Computed Interface Variants of a Minibinder Against a DUF1707 Domain-Containing Protein

The binder covers a mostly hydrophobic face of the target, formed by neighbouring β-strands and the loops that join them, with a positively charged strand at one edge. The target is a DUF1707 domain-containing protein from Nocardiopsaceae, and the binder is a 78-residue minibinder with a leading loop and three helices. Structures and rankings alike are a prediction model's reading of the interface, not laboratory results.

Target sequence: MSNGLSPARIRASDSDRERVAAALRAAVEDGRLDPAEFEERADRVYRARTLGELPPVLTDLLAPDQQPIRVDETPLAALFSPLRRSGRWVVRPRESALAVGATLELDLSDALLMRERVELTAVSVFGRIEVTVPEGVRVHIRGRSLLARRSSAVRAPRGGDAPVLEVSGLSLLGSVRIRTARRRGRLRRGRGRRTALE

Starting binder sequence: SDYYPPAEMSPVSFAALVRAAAEAMREGGGTAIGRLKVFIRALERELREADPDDDNHRAQLRYVLREARRKLRELEAQ

Folding the sequences together gives this model.
């Protein structure tokens, strides 16, 4: 008998509803919705009580990987093709991440941790797993993992009651790297991001 | 679905995963589809040869096999 609570049944916050409302406004501005349809969908957003009620509002407007709220329980597995998980997604109490011949990027900067302590098992074979952790989350490396000491950019939070991400992992001919997110507000507006592809 | 992988991958399961991945890299050519096909075949063999009483190992192989098959279907549909 496990937990019983799924990501979709977590209560939505006002911020969660606003993320979806912003996407609706963008769809009106670019002509994909008319104002009447916007009103109907906005009403659904403001009445939503759970996270699971939010993605359906945008199903025909945004691909699953573009949804501002992600409650899907699709496994985190990059198998010979890359996978990135970012934005407002739910990290379950026990997550597994697998990269085989590919890179898996897990950006937890805006993620929702279901518990104050969540466990991540990261396995990489001929691959790379990169985990970005928001400020204020404590990272513990559990056991004698073969993690390639790539947590050098992890910053410990001050408080003793900070949420904890426990990481264990195995890697062969690859890497598992963990870092704490930088202050994105100032760097987000920098020119470097626009020239990274050159 | 309820196929949540075990909290930690067992050494037996990790070894099987490594063997299957290595075979895929050697025999699968340079494409994701080719590598996935070899990887799936190798995992099916690992599952057939697995200790029938090692439930955890068999469950971990089934989990990875299921995800590899799902990914192959996605790529072939593109």
């Amino acid at each position: 008998m496990s937990n019983g609570l799924s990501p979709a049944r977590i209560r939505a916050s006002d911020s969660d509803r606003e993320r979806v409302a912003a996407a609706l406004r963008a769809a009106v501005e670019d002509g994909r919705l008319d104002p009447a349809e916007f009103e109907e969908r906005a009403d659904r957003v403001y009445r939503a009580r759970t996270l699971g009620e939010l993605p359906p509002v945008l199903t025909d407007l945004l691909a699953p990987d573009q949804q501002p709220i992600r409650v899907d329980e699709t496994p985190l597995a990059a198998l010979f093709s890359p996978l990135r998980r970012s934005g407002r997604w739910v990290v379950r109490p026990r997550e597994s991440a697998l990269a085989v011949g590919a890179t898996l990027e897990l950006d937890l900067s805006d993620a929702l941790l279901m518990r104050e302590r969540v466990e991540l098992t990261a396995v990489s074979v001929f691959g790379r797993i990169e985990v970005t952790v928001p400020e204020g989350v404590r990272v513990h490396i559990r056991g004698r993992s073969l993690l390639a000491r790539r947590s050098s950019a992890v910053r410990a939070p001050r408080g003793g009651d900070a949420p904890v991400l426990e990481v264990s992992g195995l890697s062969l001919l690859g890497s598992v790297r963990i870092r704490t997110a930088r202050r994105r507000g100032r760097l987000r507006r920098g020119r470097g991001r626009r020239t990274a592809l050159e | 679905s309820d196929y949540y992988p075990p909290a930690e991958m067992s050494p037996v399961s990790f070894a099987a995963l490594v063997r299957a991945a290595a075979e895929a890299m050697r025999e699968g050519g340079g494409t994701a589809i080719g590598r996935l096909k070899v990887f799936i075949r190798a995992l099916e063999r690992e599952l057939r040869e697995a200790d029938p009483d090692d439930d955890n190992h068999r469950a971990q192989l089934r989990y990875v096999l299921r995800e590899a098959r799902r990914k192959l279907r996605e790529l072939e549909a593109q």

In the starting model, the binder's leading loop lies along target residues Arg92, Arg94, Ser96, Thr121 and Val123. Helix 1 covers Val123, Val125, Phe126, Leu170 and Leu172, with Phe14 at the centre of that patch. Helix 2 gathers around target Phe80 through Ala32, Arg35, Leu36 and Phe39, and Ala24 of helix 1 joins them. Helix 3 reaches Pro75, Leu98 and Ser81. This design is the first parent; each variant is compared with the current parent and replaces it only if it ranks higher.

Variant 1. The replacement is Arg35 to Val, in helix 2, and it ranks far lower than the parent. Arg35 rests against target Phe80 in the parent, whereas the model settles on no reliable placement for the variant, so no new contacts can be read. A likely reason is that Val is too short and uncharged to replace the long, positively charged Arg beside an aromatic ring. The parent stays.

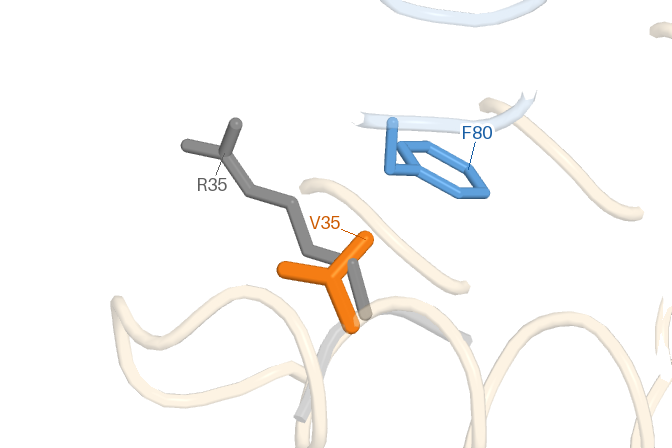
Arg35 to Val laid onto the parent's pose, with the old side chain in gray, the new one in orange and target Phe80 in blue. In every panel, a dashed line is a polar contact in that particular model; the text follows the consensus of the predictions, so the two can differ.

Variant 2. Lys71 to Glu, in helix 3, is predicted to weaken binding by a large margin. Lys71 hydrogen-bonds to target Ser81 in the parent; with Glu the predicted complex is no longer dependable. The replacement reverses the charge, which probably suits this spot poorly. The parent is unchanged.

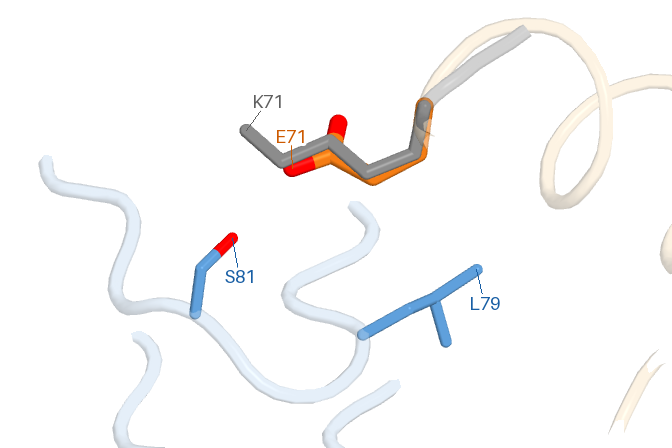
Lys71 to Glu laid onto the parent's pose, with target Leu79 and Ser81.

Variant 3. Arg35 to Phe returns to the helix 2 position facing target Phe80, and predicted binding is far weaker. Again the model offers no trustworthy arrangement. Phe is large and could in principle sit against another aromatic ring, so bulk alone does not seem to be enough; the missing positive charge may matter. The parent is kept.

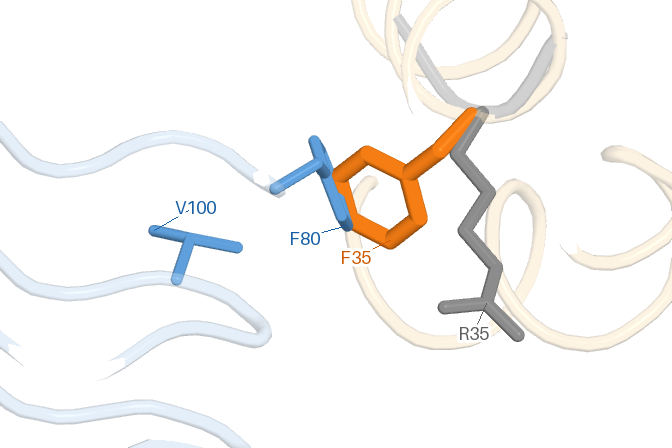
Arg35 to Phe laid onto the parent's pose, with target Phe80 and Val100.

Variant 4. Three replacements come together: Met9 to Leu in the leading loop, Arg35 to Trp in helix 2 and Glu67 to Trp in helix 3. The combination ranks far lower. In the parent, Met9 touches target Val123, Arg35 touches Phe80 and Glu67 lies against Pro75; none of the new side chains has a reliable predicted position. The harm cannot be assigned to any one of them, though losing two charged side chains at once may contribute. The parent carries on.

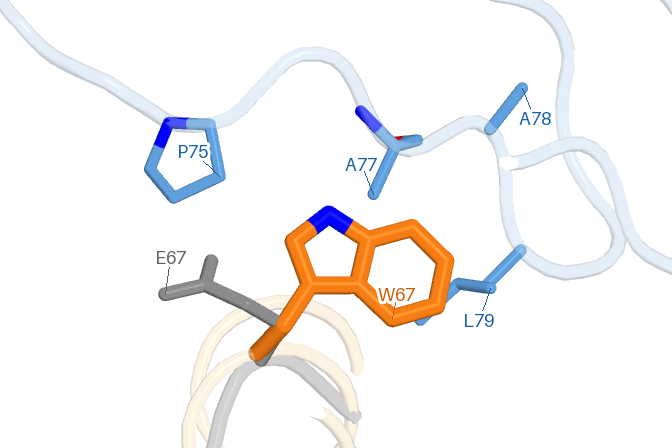
Glu67 to Trp laid onto the parent's pose, with target Pro75, Ala77, Ala78 and Leu79.

Variant 5. Pro5 to Asp, in the leading loop, is predicted to improve binding. Pro5 sits against target Ser96, while Asp5 forms a salt bridge with target Arg94. The backbone hydrogen bond from binder Ala7 to target Thr121 disappears in this model, yet the ranking still rises. The gain plausibly comes from placing a negative charge beside a positive one. Asp5 is carried forward in the new parent.

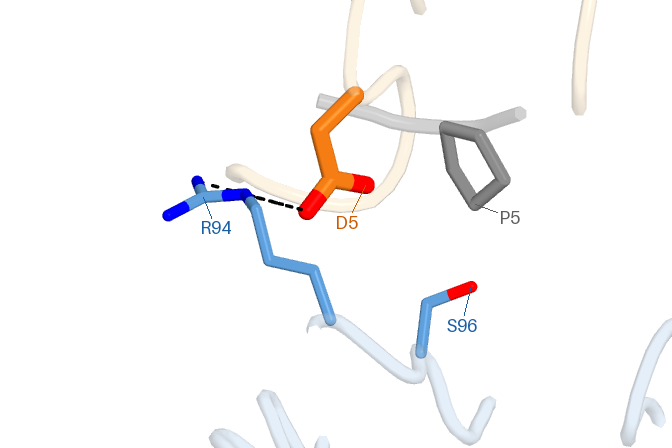
Pro5 to Asp, with target Arg94 and Ser96.

Variant 6. With Arg35 to His, predicted binding is much weaker than in the Asp5 parent. Arg35 still lies against target Phe80 there, and the His version yields no dependable complex. His is shorter than Arg and usually carries little positive charge, which may be why its aromatic ring does not compensate. The parent holds.

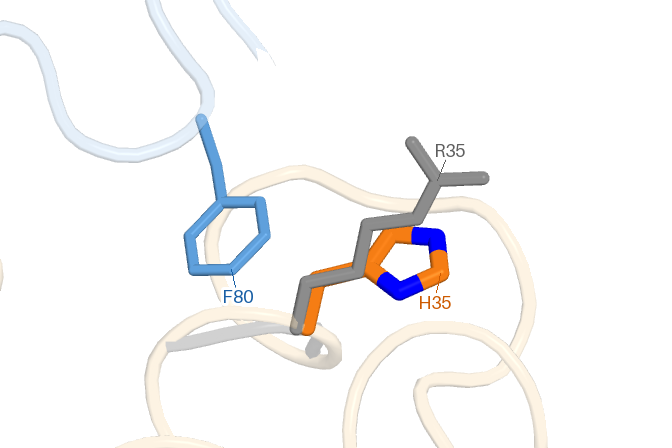
Arg35 to His laid onto the parent's pose, with target Phe80.

Variant 7. This variant combines Asp5 to Met in the leading loop with Ala68 to Gly and Lys71 to Leu in helix 3, and it ranks far lower. Asp5 has its salt bridge with target Arg94 in the parent; Ala68 only grazes Leu79, and Lys71 lies loosely near Leu79 and Ser81. No reliable contacts replace these. Removing both charged side chains is a plausible cause, but the three effects cannot be separated. The parent remains as it was.

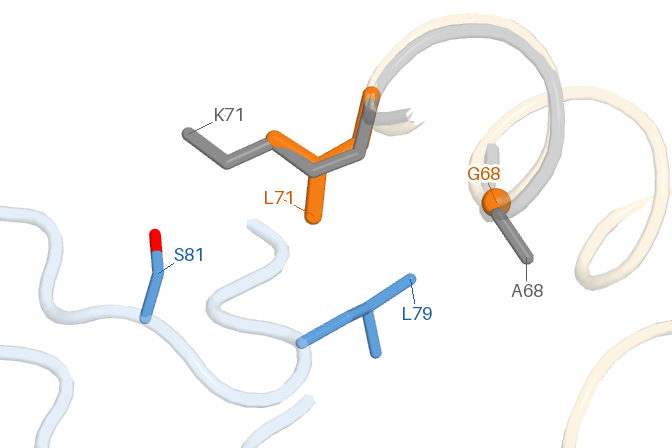
Ala68 to Gly and Lys71 to Leu laid onto the parent's pose, with target Leu79 and Ser81.

Variant 8. Asp5 to Glu is joined by Ala21 to Gln and Ala24 to Glu, both in helix 1. Together they are predicted to impair binding severely. In the parent, Ala21 fits against target Phe126 and Ala24 against Phe80, while Asp5 pairs with Arg94; the variant has no trustworthy pose. Larger, polar side chains in place of two small alanines beside aromatic residues may be the problem, although Glu5 cannot be cleared or blamed. The parent is retained.

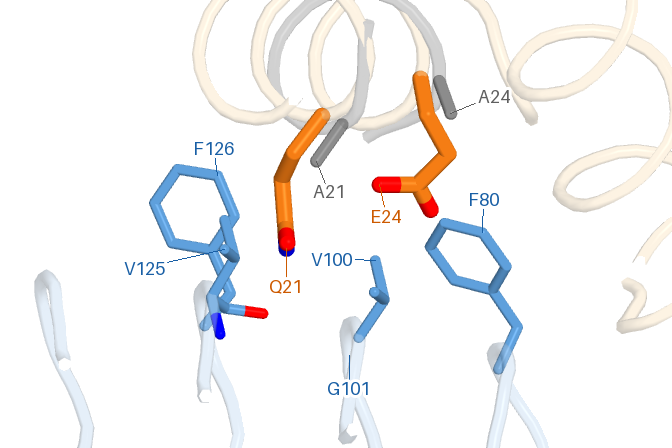
Ala21 to Gln and Ala24 to Glu laid onto the parent's pose, with target Phe80, Val100, Gly101, Val125 and Phe126.

Variant 9. Ala21 to Glu on its own ranks far lower. Here the model does show contacts: where Ala21 touches only target Phe126, Glu21 reaches Val125, Phe126 and Leu172, and its side chain hydrogen-bonds to the backbone of Phe126. The binder, however, takes up a different pose. The added contacts do not explain the drop; a plausible cost is a charged group set among hydrophobic residues. The parent is not replaced.

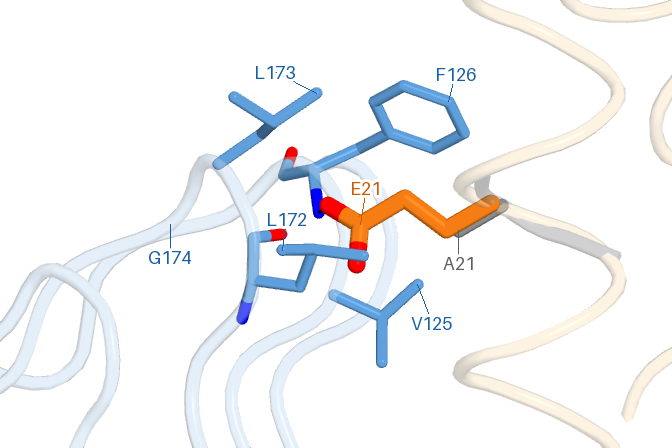
Ala21 to Glu, with the old binder laid onto the new pose and target Val125, Phe126, Leu172, Leu173 and Gly174.

Variant 10. Glu67 to Lys, in helix 3, is predicted to weaken binding greatly. Glu67 lies against target Pro75 in the parent, and the Lys version has no reliable predicted placement. The replacement reverses the charge, but the contact with Pro75 does not show why that should matter so much. The parent stands.

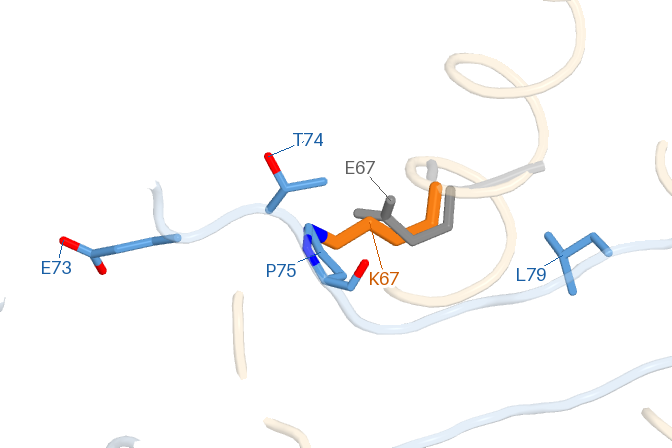
Glu67 to Lys laid onto the parent's pose, with target Glu73, Thr74, Pro75 and Leu79.

Variant 11. Lys71 to Arg ranks higher than the parent. Lys71 is only loosely placed near target Leu79 and Ser81, whereas Arg71 hydrogen-bonds to Ser81. Arg keeps the positive charge and has more hydrogen-bonding capacity, which probably helps at this polar contact. Arg71 joins Asp5 in the new parent.

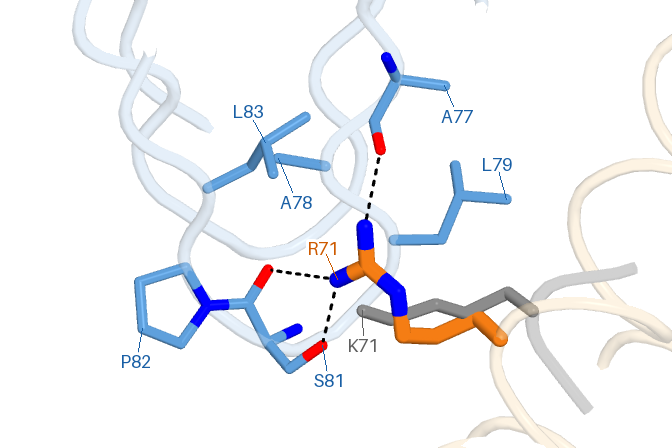
Lys71 to Arg, with target Ala77, Ala78, Leu79, Ser81, Pro82 and Leu83.

Variant 12. Predicted binding is far weaker with Leu36 to Ala, in helix 2. Leu36 presses on target Phe80 in the parent; after the replacement, the model cannot place the complex with any assurance. The simplest inference is lost hydrophobic bulk against a large aromatic residue. The parent is left alone.

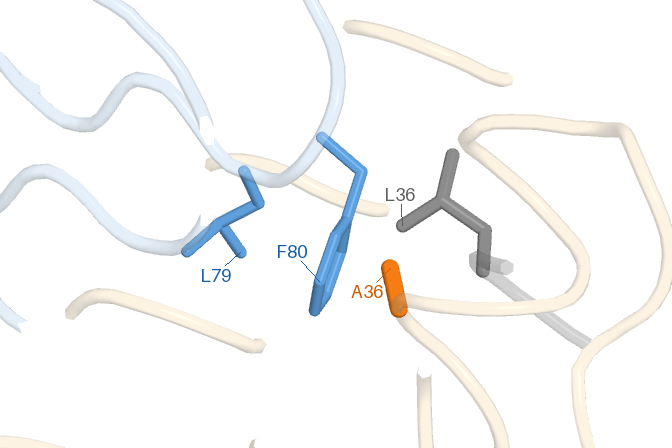
Leu36 to Ala, with target Leu79 and Phe80.

Variant 13. Tyr3 to Trp in the leading loop, Phe14 to Tyr in helix 1 and Tyr63 to Trp in helix 3 are made together, and the set is predicted to strengthen binding. Trp3 rests on target Ser96, where Tyr3 has only slight contact with Arg92 and Arg94. Tyr14 keeps Phe14's contacts with Val123, Val125, Leu170 and Leu172, adds Ser124 and Ser171, and its side chain hydrogen-bonds to the backbone of Ser124, Leu172 and Leu173. Trp63 holds Pro75 and adds Leu98. Nearby, Val18 exchanges Leu172 for Phe126 and Leu173, and Met25 exchanges Phe80 for Phe126. Tyr's added hydroxyl likely helps, but the gain belongs to the set. All three are carried forward.

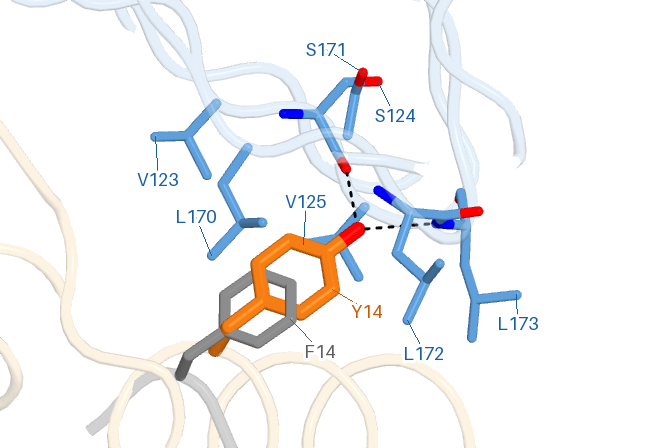
Phe14 to Tyr, with target Val123, Ser124, Val125, Leu170, Ser171, Leu172 and Leu173.

Variant 14. Tyr4 to Arg in the leading loop, Tyr14 to Trp in helix 1 and Phe39 to His in helix 2 form another triple, which ranks far lower. Tyr4 has no steady target contact in the parent, and Arg4 gains only a faint one with Pro75. Trp14 keeps Val123 alone, losing every hydrogen bond Tyr14 makes, while His39 keeps Phe80 but drops Val100. The pose shifts, and Met9 also leaves Val123. The lost contacts at position 14 are the most extensive, though no single replacement can be held responsible. The parent is preserved.

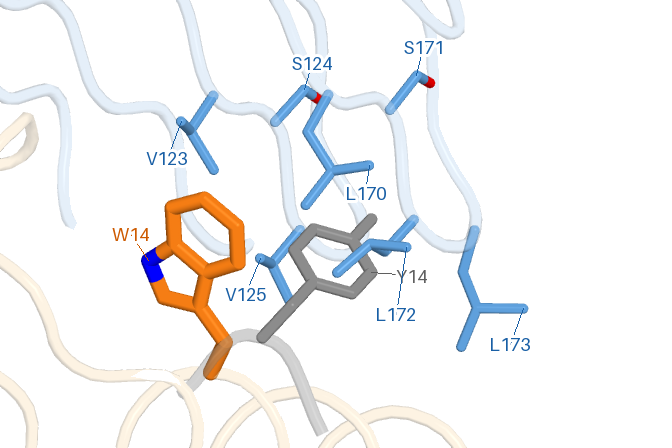
Tyr14 to Trp, with target Val123, Ser124, Val125, Leu170, Ser171, Leu172 and Leu173.

Variant 15. Ala21 to Met is predicted to weaken binding by a wide margin. Ala21 sits against target Phe126 in the parent, and the Met version gives no dependable pose. Met is hydrophobic, so polarity cannot be the objection here; its size may be. The parent remains in place.

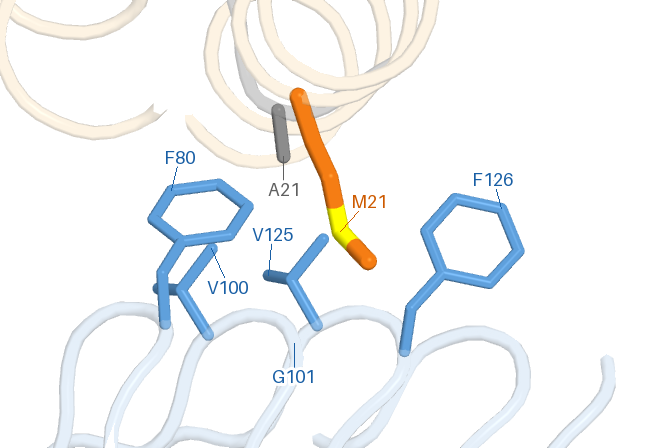
Ala21 to Met, with target Phe80, Val100, Gly101, Val125 and Phe126.

The best design is therefore the parent established by variant 13. It carries Trp3, Asp5, Tyr14, Trp63 and Arg71, and its predicted binding is far stronger than that of the starting design.

Final binder sequence: SDWYDPAEMSPVSYAALVRAAAEAMREGGGTAIGRLKVFIRALERELREADPDDDNHRAQLRWVLREARRRLRELEAQ

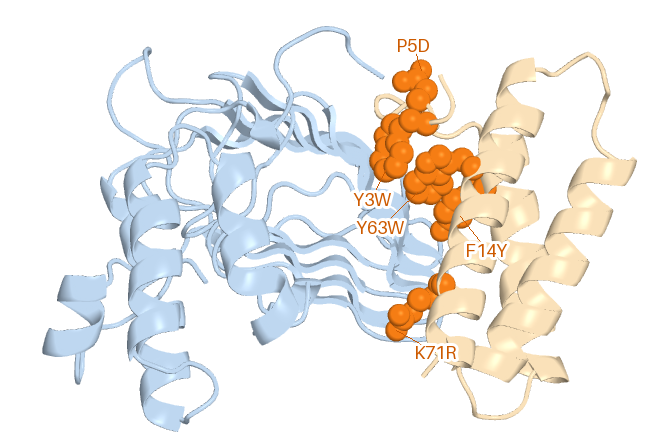
The whole final complex, with the target in pale blue, the binder in pale orange and the side chains that differ from the start as orange spheres.

The predictions favour a binder that matches each part of this surface with a different kind of side chain. Around target Phe80, they favour Arg at position 35, since Val, Phe and His each fail alone and Trp fails in a combination, and a bulky hydrophobic Leu at 36. Position 21, against Phe126, favours small Ala: Glu and Met fail alone, and Gln fails alongside other replacements.

Position 14 appears to want an aromatic side chain that can also hydrogen-bond to the backbone around Ser124, Leu172 and Leu173. Tyr does this, but it was tested only in combinations. Trp at 3 and 63 belongs to the same favourable set, so its separate value is unknown.

Near Ser81, position 71 favours a positive charge, with Arg ahead of Lys and Glu far behind. Position 67 favours Glu over Lys, for reasons the contacts leave unclear. Asp at position 5 improves the prediction when introduced, although its salt bridge with Arg94 is not among the final model's contacts; Met and Glu there were tried only with other replacements. The main things to avoid are larger side chains at position 21, loss of Arg35, trimming Leu36 and reversing the charge at 67 or 71.